The binder covers a surface made of a long, partly acidic loop, a short helix, a few strands with an adjoining turn, and the start of the target chain. The target is a gamma-butyrobetaine hydroxylase-like N-terminal domain-containing protein from Planctomycetia, possibly just one domain of it.

Target sequence: MDAPKSIEASRDDRELRITWNDGHQSAYGFKYLREQCQCAQCVDEITGELLLDPDSVPTDIQINDAKLVGNYALKIIWSNGHDTGLYTWIRLRELCHSSTGQQPPTGTDD

The binder is an antibody Fv with a heavy chain (HC) and a light chain (LC), each numbered sequentially. Residues without a chain label belong to the target.

Starting design: VH: QVQLQQSGAELVKPGASVKISCKASGYFFTKFLLNWVKQRPGKGLEWIGQILPGSGYTNYNGKFKGKATLTADKSSSTAYMQFSSLTSEDSAVYFCARLPLPGVSSRSYWGQGTTLTVSS VL: DIQMTQTTSSLSASLGDRVSISCRASQDIEKYLNWYQQKPDGTVKLLIHYASKLYSGVPSRFSGSGFGTDYSLTITNLEQEDIATYFCQQAILTPLTFGAGTKLEIK

The predicted pose of the binder on its target:
Amino acid sequence: MDAPKSIEASRDDRELRITWNDGHQSAYGFKYLREQCQCAQCVDEITGELLLDPDSVPTDIQINDAKLVGNYALKIIWSNGHDTGLYTWIRLRELCHSSTGQQPPTGTDD
Amino acid sequence: QVQLQQSGAELVKPGASVKISCKASGYFFTKFLLNWVKQRPGKGLEWIGQILPGSGYTNYNGKFKGKATLTADKSSSTAYMQFSSLTSEDSAVYFCARLPLPGVSSRSYWGQGTTLTVSS
Amino acid sequence: DIQMTQTTSSLSASLGDRVSISCRASQDIEKYLNWYQQKPDGTVKLLIHYASKLYSGVPSRFSGSGFGTDYSLTITNLEQEDIATYFCQQAILTPLTFGAGTKLEIK
């Protein structure tokens, strides 16, 4: 999985947008992306139990900073102080609910 | 207890294909990258690639593209590595491994290794 | 690709000794470096991640240090169970790459 062509964050739309090298485009709402963090504070690595309380994630959460980690990942520093959010390109592609007409997952507790 | 249990040793002829398995237990198989590593004496350890078993997405060392194919079966928690067009250069011990993800996860587990011998 | 160099291929030391194993990267790897132990039976275990962080369950006589291109693994109070080959591995760029290993024997 190669690094994307571009990564854009829209503060107003609260959305991270990625254009991939194959031309595929994806978009991730900030709250959704924060809830999908797989770091050891958010997900138990053995059981898969969600440790993150989704209700603790502000609906108006923002990205304060984002940094490339090597050639394979994006590290995100969130406005609520969470800074262990590392997302590999493989993971971001798996999470992809792109502008190609795909909808977000419907498996949330709504 | 986390375990990565690999299939047994293989003795194959040049030009053949082989499929090595890695059965995971004791952790959430679909959510973590599983890596494959080749070990030859005198050549050290070489990273072949990785798979995210939940989606099947892969990342390969360019040296092994077209040579190795990584797959996973979520229902059996088993990853596979298939080699094609085998040569004597492919004789090695092969490991599946969960490697630490920098700054995020410190967990690491290695399979016991699978010896592949390519002999005419 | 990042080349990882362990210039010492083998070491002999006595029980109770202190040894250090060096690992050099061909470019800055920003402490994205792991150390592994491979026992004579072939089993592999993580010792150190992120240059200096001790993996859970690893004895405190193991330590890692370094930054930039130069890293080391230090073992103090050597024990018989420390007979193994030690590999460094960089984790900043794919393809991930390993050093050739340093074999430790206890005389």

All structures and binding outcomes here are computed, not measured. Each mutant is made from the running best and compared with it.

## HC 28 and LC 94

What follows from changing HC phenylalanine 28 to leucine and LC threonine 94 to methionine? The pair is predicted to boost binding and becomes the running best.

In CDR-H1, HC Leu28 keeps the contact with Gly48 and adds Thr47, but loses a backbone hydrogen bond to Ile46. In CDR-L3, LC Met94 gives up threonine's side-chain hydrogen bond to Asn71, retaining the backbone bond and the packing against Tyr72. HC Tyr57 also reaches Ile90. Better nonpolar packing may outweigh the lost bonds, though neither substitution is tested alone.

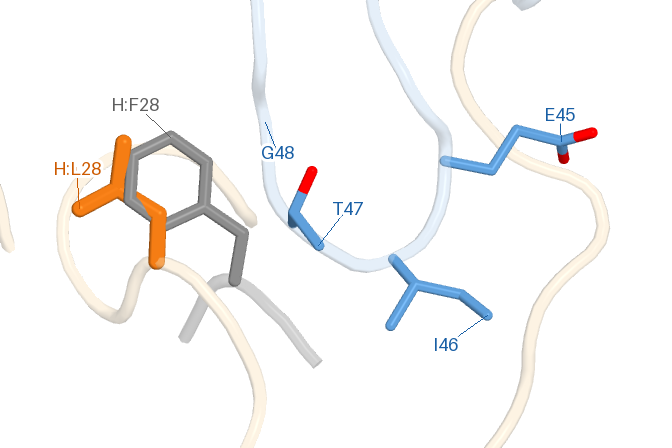
HC phenylalanine 28 to leucine beside Glu45, Ile46, Thr47 and Gly48, with the old side chain gray, the new one orange and target residues blue. Each close-up shows one of several predicted models, with close polar atoms joined by dashes; the text goes by what most predictions agree on, which may be fewer bonds.

## HC 105 and 107

How do HC serine 105 to threonine and HC arginine 107 to asparagine fare? The score is about level, so the running best stays.

Both lie in CDR-H3. HC Thr105 hydrogen-bonds to Glu45, which the serine only grazed. HC Asn107 also bonds to Glu45 and rests against it, but lacks arginine's contact with Ile46. The gains and the loss may cancel.

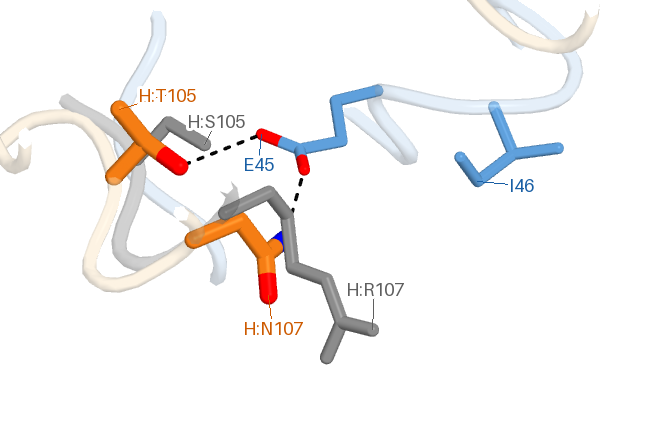
HC serine 105 to threonine and HC arginine 107 to asparagine, with Glu45 and Ile46.

## HC 31 and 108

What about HC lysine 31 to tyrosine with HC serine 108 to aspartate? This mutant is superior by the score, and both substitutions carry forward.

HC Lys31 hardly reached Gln38, whereas HC Tyr31 makes a backbone hydrogen bond to it and lies against Val43 and Gly48. Removing the lysine may also help because it began near the like-charged Arg91. HC 108 has no steady target contact in either form, though an indirect effect is possible. Elsewhere, HC Tyr27 gains Thr47, HC Leu52 gains Arg91 and HC Arg98 bonds to the Ile46 backbone, while HC Thr58 loses its bond to Met1.

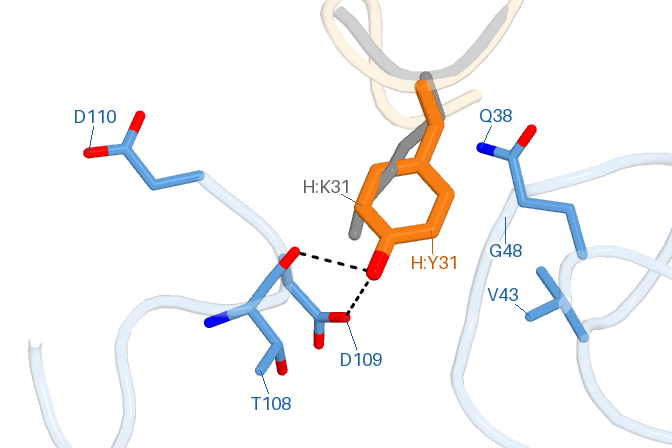
HC lysine 31 to tyrosine, with Gln38, Val43 and Gly48.

## HC 54 and 104

What happens with HC glycine 54 to tyrosine and HC valine 104 to glutamine? They are predicted to diminish binding sharply and are dropped.

HC Tyr54 adds packing against Glu94, but HC Gln104 lets go of most of valine's contact with Gln38. CDR-H3 rearranges: HC Leu101 trades Tyr72 for Leu86, and HC Ser105 and HC Arg107 lose contacts with Glu45. That disturbance plausibly costs more than the new packing returns.

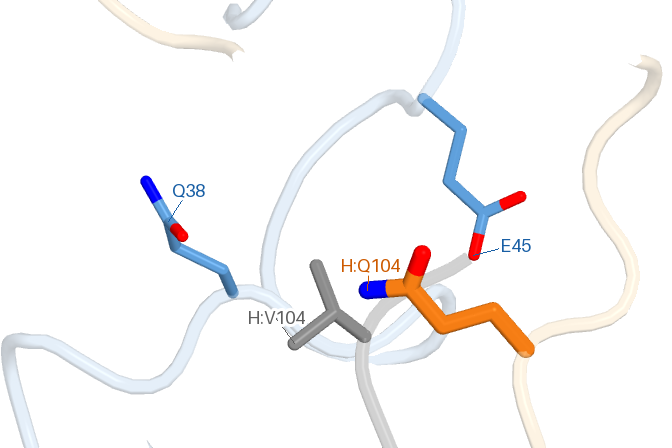
HC valine 104 to glutamine near Gln38 and Glu45, with the old binder laid onto the new pose.

## HC 55 and 109

How does the design respond to HC serine 55 to aspartate and HC tyrosine 109 to aspartate? It is far inferior by the score.

No reliable pose emerges, so the new contacts are unknown. HC Ser55, in CDR-H2, made two hydrogen bonds to Glu94, while HC Tyr109 only brushed Ile46. An aspartate facing Glu94 could be repelled, but either substitution might be responsible.

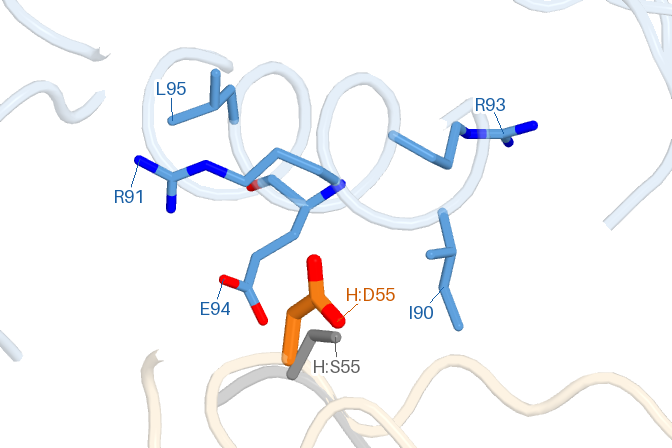
HC serine 55 to aspartate near Arg91, Arg93 and Glu94, with the mutant laid onto the earlier design's pose.

## HC 52 and 107

What comes of HC leucine 52 to tyrosine and HC arginine 107 to serine? Predicted binding is greatly diminished.

HC Tyr52 keeps leucine's contacts with Ile90, Arg91 and Glu94 and adds hydrogen bonds to Gln38 and Arg91. However, HC Ser107 loses arginine's salt bridge to Glu45 and its packing on that loop, and HC Phe32, HC Ser55 and HC Leu101 each shed a contact. Unlike the earlier asparagine, serine may be too short to hold Glu45. The ring may also crowd the helix.

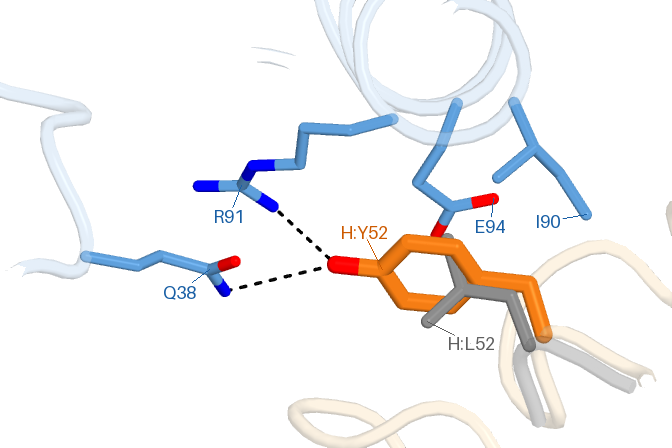
HC leucine 52 to tyrosine, with Gln38, Ile90, Arg91 and Glu94.

## HC 52, HC 105 and LC 93

Where do HC leucine 52 to phenylalanine, HC serine 105 to arginine and LC leucine 93 to proline lead? The mutant is inferior by a wide margin in the score.

The model cannot place it with confidence. The original residues touched three separate patches: HC Leu52 the helix, HC Ser105 the Glu45 backbone, and LC Leu93 the turn at Gly70 and Asn71. Added bulk or proline's rigidity could upset the fit, but the cause is unresolved.

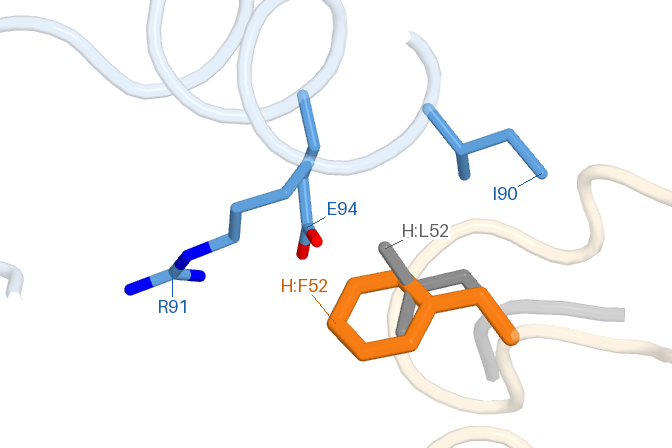
HC leucine 52 to phenylalanine, with Ile90, Arg91 and Glu94.

## HC 59 and LC 91

What do HC asparagine 59 to serine and LC alanine 91 to valine do? They are predicted to diminish binding and are not kept.

HC Ser59 still bonds to the Met1 backbone but no longer rests against that residue. LC Val91 preserves the backbone bond to Tyr72 and gains nothing from its extra bulk. HC Leu52 loses Arg91 and LC Ile92 loses Gly70, so looser packing is a likely explanation.

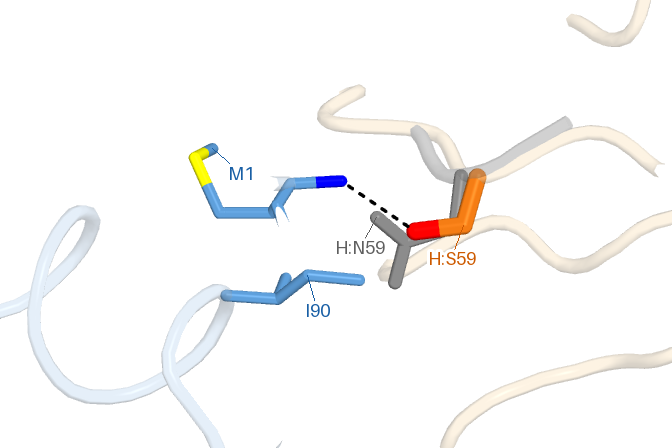
HC asparagine 59 to serine, with Met1 and Ile90.

## HC 55, 57 and 105

What is the effect of HC serine 55 to asparagine, HC tyrosine 57 to arginine and HC serine 105 to asparagine? The score ranks this mutant far inferior.

HC Asn55 loses both hydrogen bonds to Glu94, and HC Asn105 loses the bond to the Glu45 backbone. Tyrosine at HC 57 covered Met1, Ile90, Arg93 and Glu94; the arginine here retains only Arg93, a like charge. With so much lost together, no single substitution can be blamed.

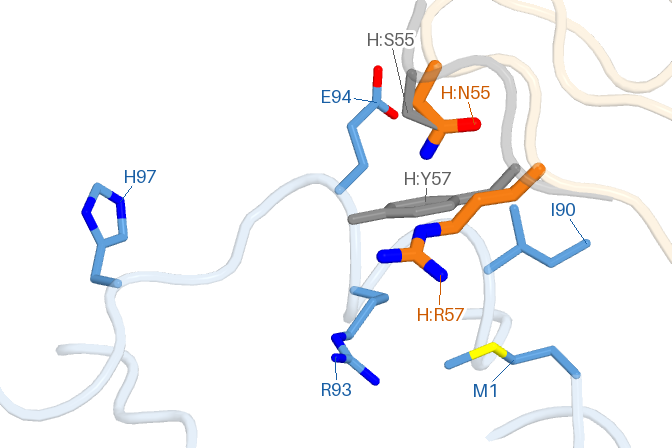
HC serine 55 to asparagine and HC tyrosine 57 to arginine, with Met1, Ile90, Arg93 and Glu94.

## HC 55 and LC 93

How do HC serine 55 to tyrosine and LC leucine 93 to glutamine compare? Predicted binding is essentially unchanged, and the running best stands.

HC Tyr55 loses the side-chain hydrogen bond to Glu94 but keeps the backbone bond and extends to His97. LC Gln93 holds Asn71 while releasing Gly70, and HC Phe32 picks up Ile46. Serine's hydroxyl therefore seems dispensable when other contacts compensate.

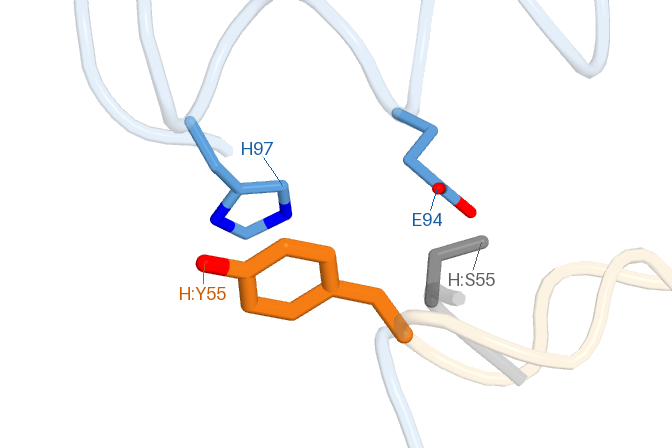
HC serine 55 to tyrosine, with Glu94 and His97.

## HC 104 and LC 93

What results from HC valine 104 to phenylalanine and LC leucine 93 to arginine? The combination is inferior by the score.

HC Phe104 extends valine's contact with Gln38 to Cys39 and Leu86, and HC Leu28 gains Glu49. LC Arg93 loses Gly70, but so did glutamine without a net penalty. The contacts do not explain this decline.

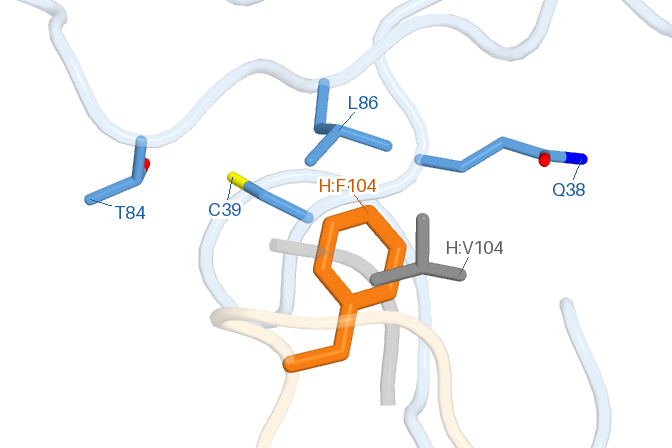
HC valine 104 to phenylalanine, with Gln38, Cys39 and Leu86.

## HC 27 and 55

What if HC tyrosine 27 to leucine accompanies HC serine 55 to tyrosine? This is predicted to diminish binding severely.

HC Tyr55 makes the same contacts as before, which points suspicion at HC 27. There, leucine loses the tyrosine's packing against Thr47 and only skims Ile46. HC Leu28 and HC Arg98 lose their bonds to the loop's backbone, and HC Phe32 loses Glu45. The ring may help seat CDR-H1 along this loop.

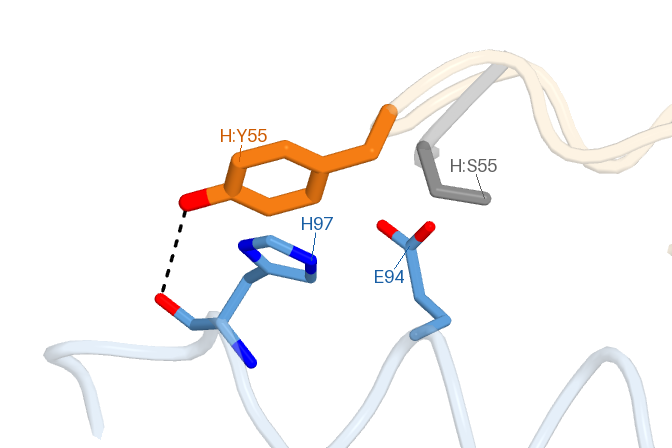
HC serine 55 to tyrosine, shown against Glu94 and His97.

## HC 26, 28 and 58

How does the design take HC glycine 26 to asparagine, HC leucine 28 to proline and HC threonine 58 to glutamate? By the score, it is greatly inferior.

HC Pro28 touches Thr47 and Gly48, but the backbone hydrogen bond that leucine makes with Thr47 in the running best is gone, consistent with proline's lack of an amide hydrogen. HC 26 and HC 58 remain marginal contacts. HC Tyr27 also loses Thr47, suggesting that CDR-H1 has shifted.

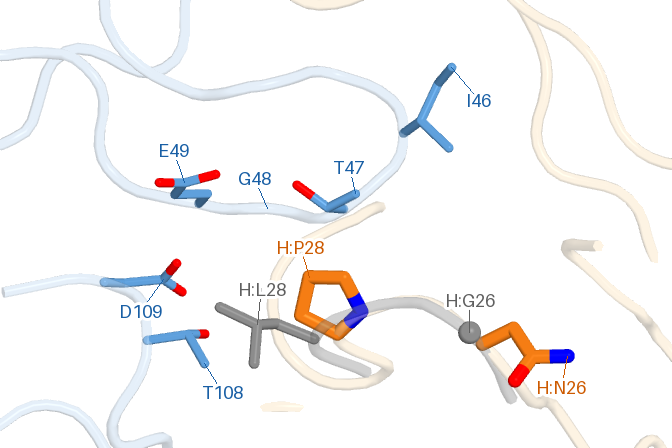
HC glycine 26 to asparagine and HC leucine 28 to proline, with Ile46, Thr47 and Gly48.

## HC 28, 31 and 57

What follows from HC leucine 28 to tyrosine, HC tyrosine 31 to threonine and HC tyrosine 57 to arginine? Together they are predicted to boost binding, giving a new running best.

HC Tyr28 preserves the Thr47 backbone bond and extends its packing from Gly48 to Glu49. HC Thr31 gives up Val43 but keeps Gly48 and the backbone bond to Gln38. HC Arg57 again sits near Arg93, yet now forms a salt bridge with Asp2 and retains Ile90, which may offset the repulsion. LC Met94 gains Met1 as HC Asn59 loses its bond there. The credit belongs to the combination.

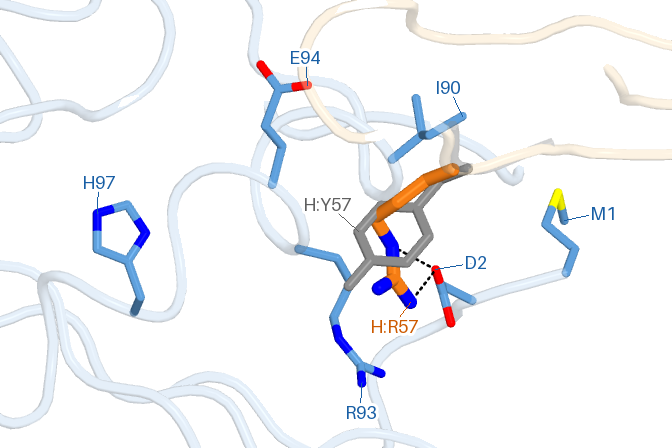
HC tyrosine 57 to arginine, with Met1, Asp2, Ile90 and Arg93.

## HC 26, HC 58 and LC 93

What do HC glycine 26 to leucine, HC threonine 58 to glutamate and LC leucine 93 to lysine produce? Predicted binding diminishes steeply, so none is kept.

HC 26 and HC 58 again scarcely meet the target, and LC Lys93 keeps Asn71 but loses Gly70. Despite new contacts from HC Phe32 and HC Pro102, HC Tyr28 loses Thr47 and Glu49, and HC Thr31 loses Gly48. Glycine at HC 26 may permit the shape CDR-H1 needs, although both of its replacements come with HC Glu58.

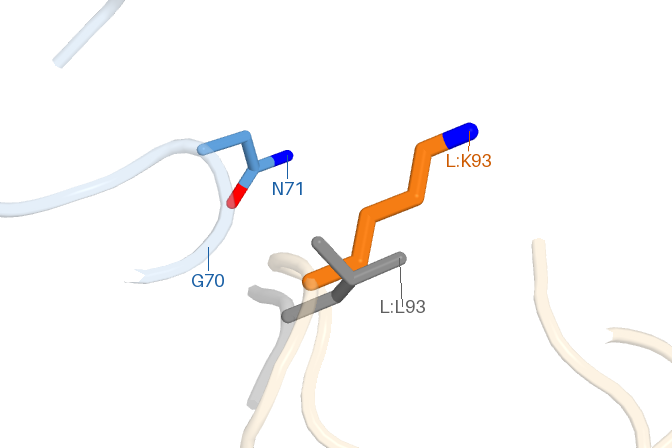
LC leucine 93 to lysine, with Gly70 and Asn71.

## What the target wants

The overall best carries HC Tyr28, HC Thr31, HC Arg57, HC Asp108 and LC Met94. It is far superior to the start by the score, with a confidently modelled interface.

Final design: VH: QVQLQQSGAELVKPGASVKISCKASGYYFTTFLLNWVKQRPGKGLEWIGQILPGSGRTNYNGKFKGKATLTADKSSSTAYMQFSSLTSEDSAVYFCARLPLPGVSSRDYWGQGTTLTVSS VL: DIQMTQTTSSLSASLGDRVSISCRASQDIEKYLNWYQQKPDGTVKLLIHYASKLYSGVPSRFSGSGFGTDYSLTITNLEQEDIATYFCQQAILMPLTFGAGTKLEIK

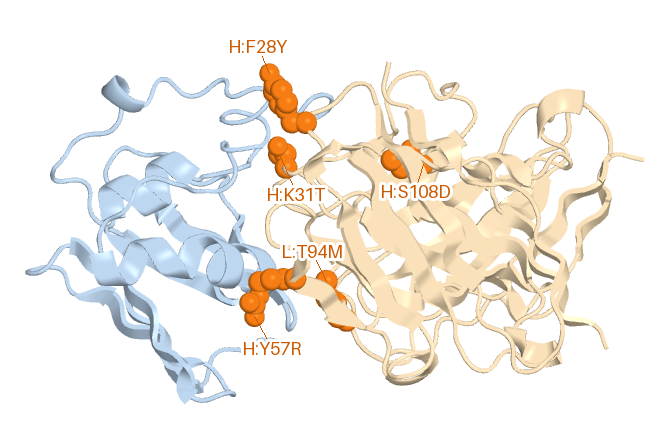
The final complex, with the target pale blue, the binder pale orange and side chains that differ from the start as orange spheres.

Along the loop from Gln38 to Glu49, the predictions favor a ring at HC 27, an uncharged residue at HC 31, and a residue at HC 28 that both packs and bonds through its backbone. Glu45 suits hydrogen-bond donors: HC Arg98, a small hydroxyl side chain at HC 105, and arginine or possibly asparagine at HC 107.

At the helix, they favor leucines at HC 33 and HC 52 against Ile90, serine or possibly tyrosine at HC 55 bonding to Glu94, and arginine at HC 57 when it reaches Asp2. Around Tyr72, they favor nonpolar packing from HC Leu101 and LC Met94, supported by backbone bonds from CDR-L3.

The substitutions to avoid, each judged only in combination, are rings at HC 52, aspartate or asparagine at HC 55, proline at HC 28 or LC 93, positive charge at LC 93, glutamate at HC 58, and replacements of HC Gly26, HC Tyr27 or HC Val104. Added contacts seldom improve the prediction when existing ones along the Glu45 loop are lost.